Interviewer: The starting design is a 72-residue minibinder against phosphopantetheine adenylyltransferase from Bacteroidota.

The binder's sequence is: MSLAERLGNRLVSLVARAKSLLGQLKALDAAGDKSKAAQKEMARLKRMRSKTEKDMVVVMKASKKEEERMAQ

The target's sequence is: MAKKIAFFPGSFDPFTKGHEDIVLRALSLFDEIIVGIGHNANKTRYFSLEKMTEWIEATFEGKPVKVVTYNDLTANVARDMGAGFLLRGLRNTTDFEYENSISQVNRHLVEGLETIFLITSPHLAPISSTIVRDLHKYGTKIDEFIPYNIHE

Predicted complex (target, then binder):
């Protein structure tokens, strides 16, 4: 049977326990998950691509999860990596409206590329990367919201 | 309303409060007011933020525990 590969795109600035939840649950559906850290030269990251890559790799050590960085159209990168699926998490109904519109564009760009949505667990869904960044900027320890150690 | 729904709603509310408190702290910081009144307000907002952040973690853990109970 063909290997089922999902591409999980995002800025991941930072990657949170909510994102981890989606990846771990998706491993029951796919043979491999590629976490794609999207970036563009016109937008400054809060956490560096290099550190985020290391931290996500450490989170999934020993699992069939790869991490890549990219700055091209998500659908094209997924195709080029051999992924037949995009994986996204939904935190609320507002997320769905936005994510559905993006999924239709991606399906148009690459024939046969399907987007799979998982609903983020309720205890994690309200905790976005944005609030985690803001908390960290103001000196709050964010350890409870991320699945890796940032203090090394 | 179930316990799971109440915990979820509480967590959403706490995150919204944390966002509001951070916005107020950003505004005071940007204003640059060094007065005693401004320093007192800053300290008050920092205390409220700290409590809100602690409550977020408590509710997250309670919500996770309820999710695990429901999955048995």

How do the two sit together?

Designer: Every structure and change in binding discussed here is a computational prediction, not an observation. The binder lays two helices against the target. On the first, L11, V12 and V15 gather around the target's loop residue P126, while L22, L25 and K26 meet Y138 on a target helix. On the second, M56, V57 and M60 cover the target's F145, and S63, K64 and E67 surround its H123. Salt bridges join binder K26 to target D134 and binder K61 to target E144.

Interviewer: Call the best design so far the template. The first trial is V12L. What does that swap do?

Designer: V12, on the first helix, rests against the target's P126. The variant is far inferior by the score. Leucine still touches P126, so the contacts alone don't explain the drop. The spacing there may suit only a compact side chain.

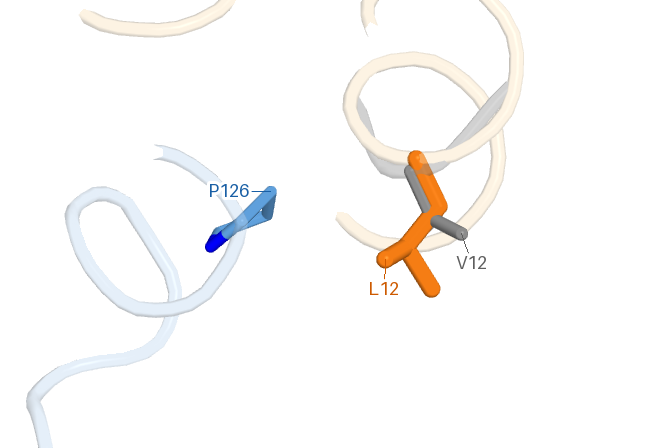
The V12L swap, with the old side chain in gray, the new one in orange and target P126 in blue. Throughout, dashed lines are the polar contacts of just the one model drawn; the discussion ignores those that don't recur across predictions.

Interviewer: What about E53R, on the second helix?

Designer: E53 lies against target L135 and T140 and hydrogen-bonds to T140. By the score, the swap is far inferior to the template. The variant has no reliable modelled placement, so I can only infer that a longer side chain of opposite charge fits poorly there.

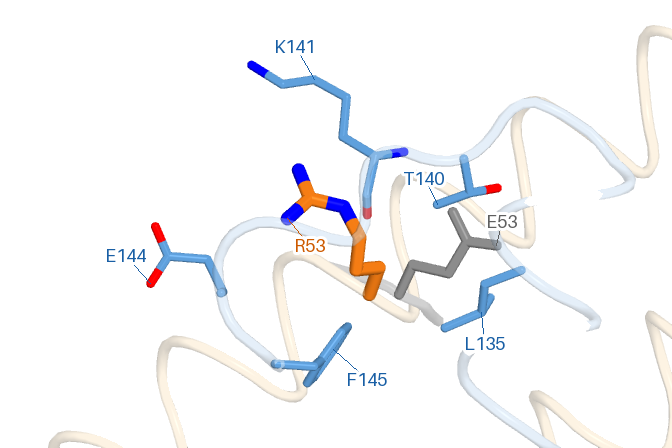
E53R beside target L135, T140, K141, E144 and F145.

Interviewer: And K64Q?

Designer: The binder's K64 leans on the target's H123. Glutamine is far inferior by the score, and the binder's position becomes uncertain. Lysine's long hydrocarbon stem may matter against the histidine ring, or its charge may, and this swap changes both.

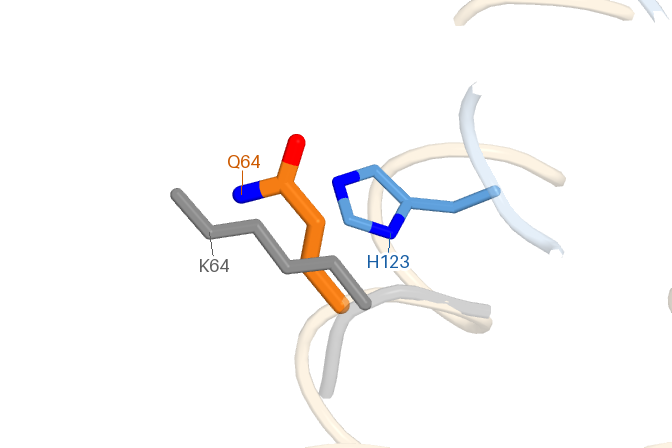
K64Q near target H123, with the variant laid onto the template's pose.

Interviewer: How does M60Y fare?

Designer: M60, on the second helix, sits against target I127 and F145. The tyrosine variant is inferior by the score, by a wide margin. It keeps those partners, reaches H123, L124 and E144, and hydrogen-bonds to the E144 backbone. But binder V57 loses target E144 and F145, binder R49 loses its hydrogen bond to the backbone of target Y138, and binder K64 ends up near the target's K17, a like charge. The bulky ring probably gains its contacts by displacing the rest of the helix.

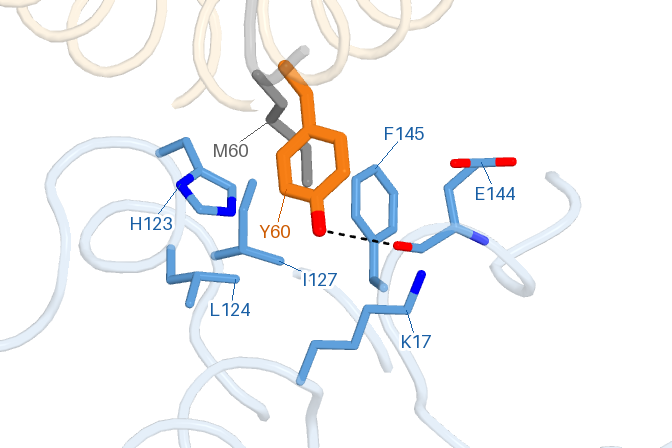
M60Y with target K17, H123, L124, I127, E144 and F145.

Interviewer: What happens with V57M, a turn away?

Designer: V57 contacts the target's E144 and F145. Methionine leaves the design far inferior by the score. No dependable arrangement emerges, though a long, flexible side chain may be hard to accommodate against that target helix.

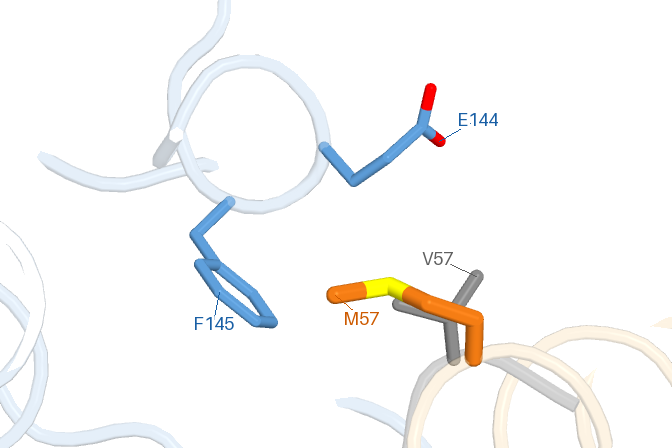
V57M next to target E144 and F145.

Interviewer: Back at position 60, what about M60I?

Designer: This again replaces the methionine that touches target I127 and F145. It is far inferior by the score, with no trustworthy structure to inspect. Being hydrophobic seems insufficient here. Isoleucine branches close to the backbone and may lack methionine's flexible reach.

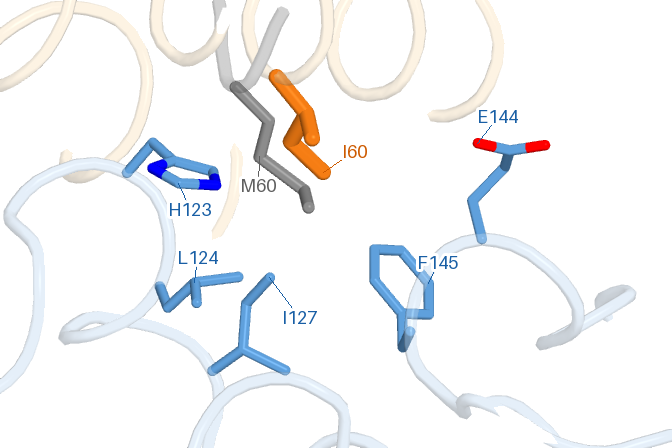
M60I among target H123, L124, I127, E144 and F145.

Interviewer: And L11V, on the first helix?

Designer: L11 spans the target's H123 and P126. By the score, valine is far inferior, so the starting design remains the template. The variant cannot be placed with confidence, but valine may be too short to cover both loop residues.

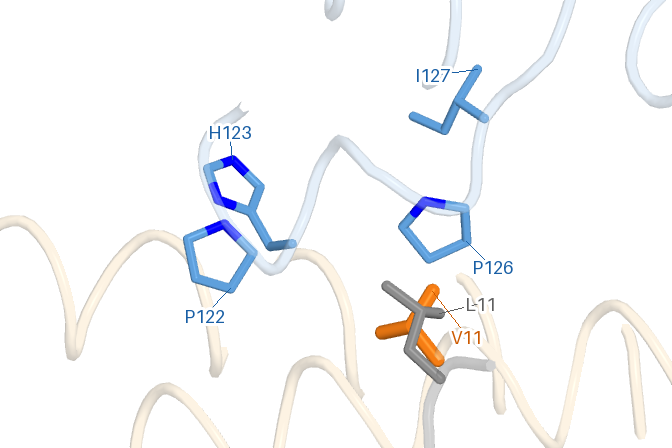
L11V with target P122, H123, P126 and I127.

Interviewer: What does G8Y do?

Designer: G8, on the first helix, has no side chain and no consistent contact with the target. The variant is superior by the score and becomes the template. Y8 lies against the target's P122 and P126. Aromatic rings often stack well on prolines, so the likely gain is fuller coverage of this loop. Replacing glycine may also steady the helix.

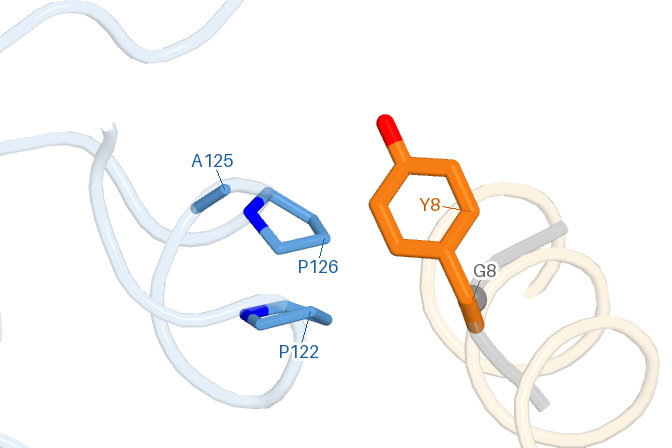
G8Y beside target P122, A125 and P126.

Interviewer: With Y8 carried forward, how does M60N compare?

Designer: In this template, M60 touches target H123, I127, E144 and F145. Asparagine is far inferior by the score. It hydrogen-bonds to the H123 backbone and still meets F145, but no longer reaches I127 or E144, and binder M56 comes away from F145. A polar bond apparently cannot replace that packing. Together with tyrosine and isoleucine, this suggests the site prefers something long, slim and nonpolar.

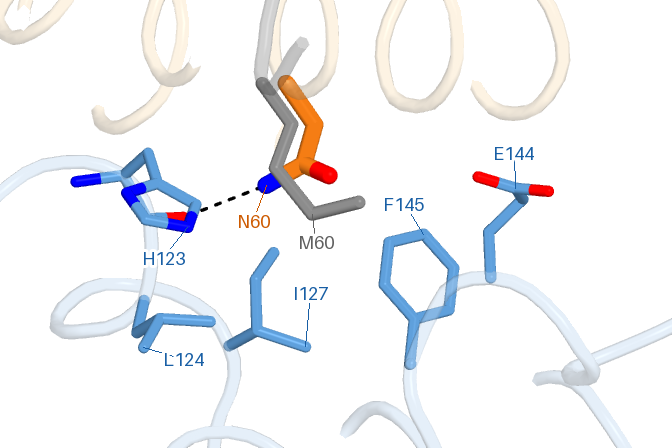
M60N among target H123, L124, I127, E144 and F145.

Interviewer: What about L11V on this template?

Designer: L11 still contacts target H123 and P126, now with binder Y8 nearby. Once more the swap is far inferior by the score. V11 keeps P126 but loses H123, and binder M60 loses H123 too. That supports the idea that leucine's reach matters, even with the tyrosine on the same loop.

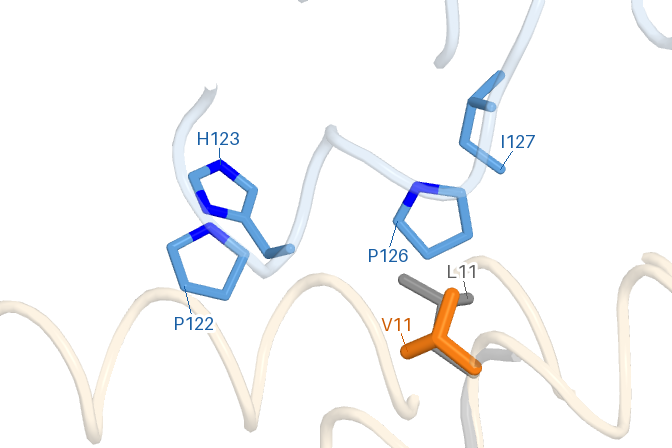
L11V shown with target P122, H123, P126 and I127.

Interviewer: How about K19A?

Designer: K19, on the first helix, rests on the target's I131. The variant is about level by the score, and the template stays. Alanine only grazes I131, which suggests that the lysine's contact contributes little to predicted binding.

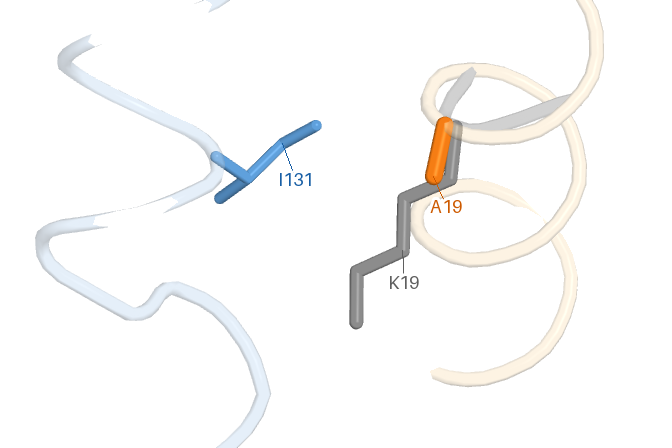
K19A beside target I131.

Interviewer: And S63Q?

Designer: S63, on the second helix, sits against the target's H123. Glutamine is inferior by the score. It touches target P122 as well as H123, so lost contact isn't the explanation. A larger side chain may crowd the place where the helix meets this loop.

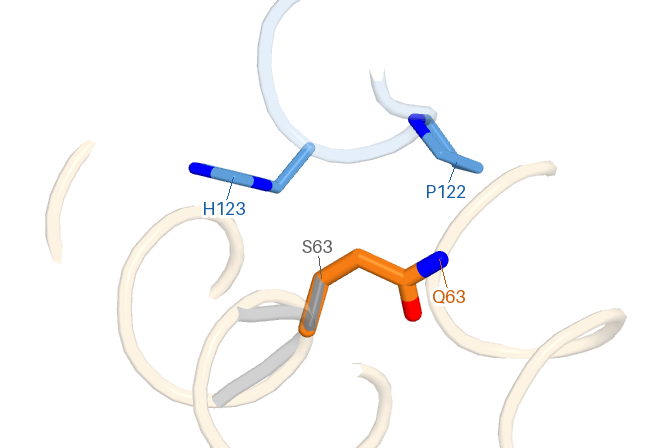
S63Q next to target P122 and H123.

Interviewer: What comes of E67K?

Designer: E67, toward the end of the second helix, lies against target P122 and H123 and hydrogen-bonds to both the backbone and the side chain of H123. By the score, lysine is far inferior, and the modelled complex is too uncertain to read. Lysine's side chain cannot accept hydrogen bonds as glutamate's does, so it probably removes an anchor on the loop.

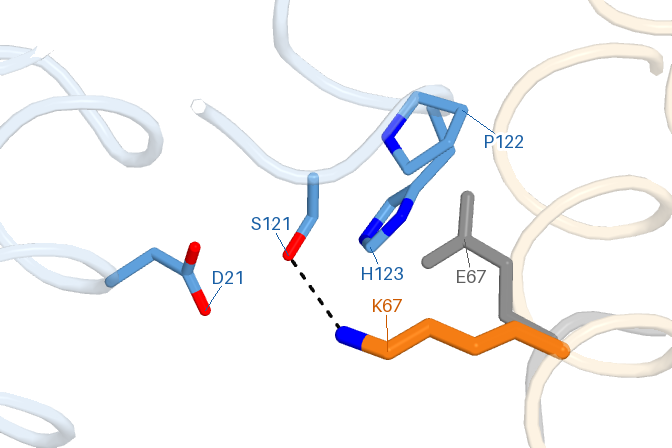
E67K with target D21, S121, P122 and H123.

Interviewer: How does V57L turn out?

Designer: V57 is the valine against target E144 and F145. Leucine is roughly equal by the score and isn't kept. It holds both contacts, although binder M60 loses target H123 and binder K61 loses its salt bridge to E144. The position seems to accept branched hydrophobic residues more readily than the longer methionine, though that swap was on the earlier template.

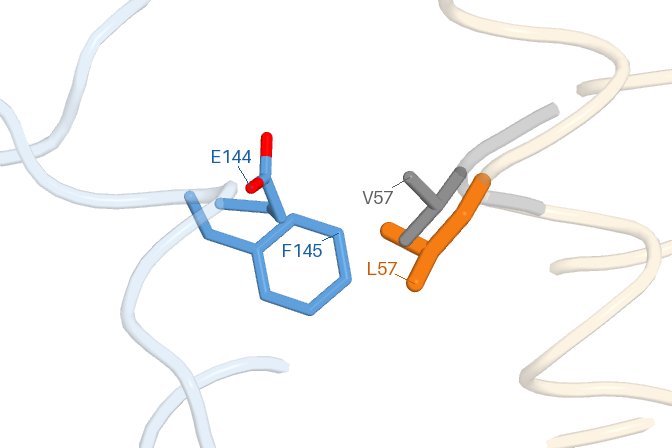
V57L next to target E144 and F145.

Interviewer: What about S63Y?

Designer: This replaces the small serine beside target H123 with an aromatic residue. The design is far inferior by the score, and no convincing placement is predicted. Since glutamine costs something and tyrosine costs more, limited room is the likely reason.

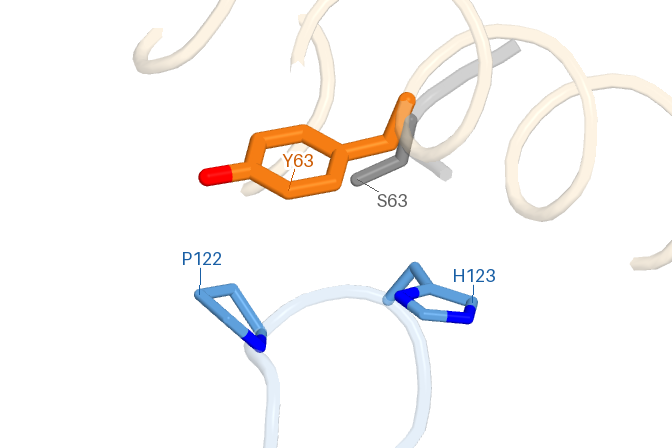
S63Y beside target P122 and H123.

Interviewer: And R49V?

Designer: R49, on the second helix, leans on the target's Y138 and hydrogen-bonds to its backbone. Valine is superior by the score, and it joins Y8 in the template. V49 itself only brushes target L135 and T140. Elsewhere, binder L25 and D29 gain contact with Y138, and D29 hydrogen-bonds to it. Meanwhile binder K19 eases off target I131, and binder E53 gives up its L135 contact and its hydrogen bond to T140. My inference is that removing the long arginine lets the first helix settle around Y138, outweighing those losses.

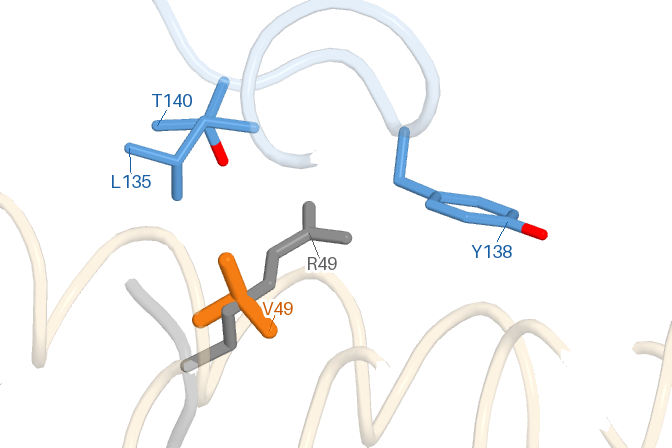
R49V with target L135, Y138 and T140.

Interviewer: With Y8 and V49 in place, what does K19T do?

Designer: The binder's K19 now has only a glancing contact with target I131. By the score, threonine is about even, so the template is unchanged. T19 is just as marginal against I131, while binder K26 adds packing against target D134. As with alanine, little seems to depend on this side chain.

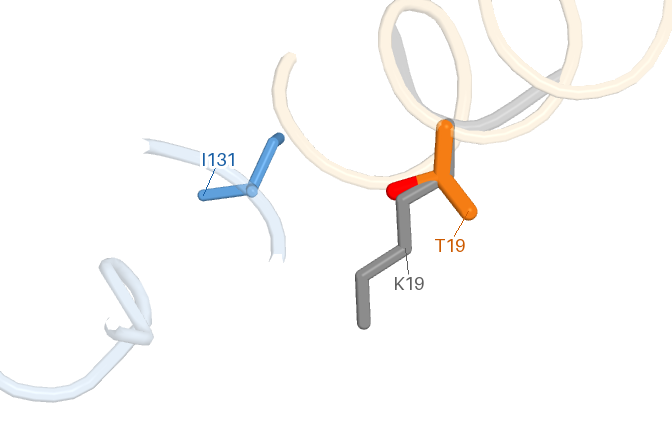
K19T beside target I131.

Interviewer: And K26R?

Designer: K26, on the first helix, forms a salt bridge with target D134 and lies against Y138. The variant is comparable by the score and isn't carried forward. Arginine preserves both interactions, presumably because either residue offers a positive charge on a long stem.

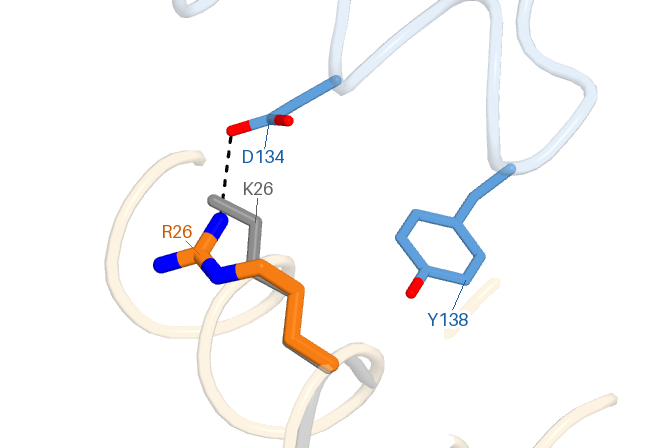
K26R with target D134 and Y138.

Interviewer: Which design is best overall?

Designer: The one carrying G8Y and R49V. It is far superior to the start by the score, and its interface is predicted with confidence.

Its sequence is: MSLAERLYNRLVSLVARAKSLLGQLKALDAAGDKSKAAQKEMARLKRMVSKTEKDMVVVMKASKKEEERMAQ

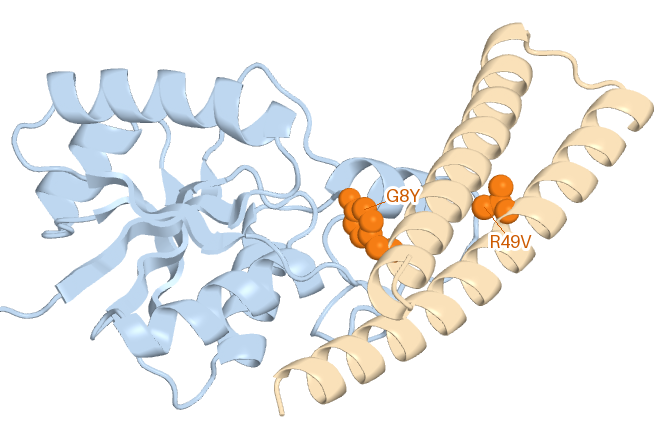
The whole final complex, with the target in pale blue, the binder in pale orange and the side chains from G8Y and R49V as orange spheres.

Interviewer: So what does this target want from a binder?

Designer: The predictions favor close coverage of the target loop holding P122, H123 and P126. On the binder, that means an aromatic tyrosine at 8, leucine's reach at 11, a compact valine at 12, a small serine at 63, lysine at 64 and a hydrogen-bonding glutamate at 67.

Over the target's F145, they favor methionine at binder position 60 and valine or leucine at 57, with glutamate at 53 beside target T140. Around the target's Y138, they favor valine over arginine at binder position 49, with L22, L25 and D29 against the tyrosine and either lysine or arginine at 26 to pair with target D134. Binder position 19 appears tolerant.

They disfavor reversing the charge at binder positions 53 or 67, adding bulk at 12 or 63, shortening 11, and putting glutamine at 64 or methionine at 57. At 60, the aromatic, branched and polar replacements all weaken predicted binding, even when the new side chain touches more of the target.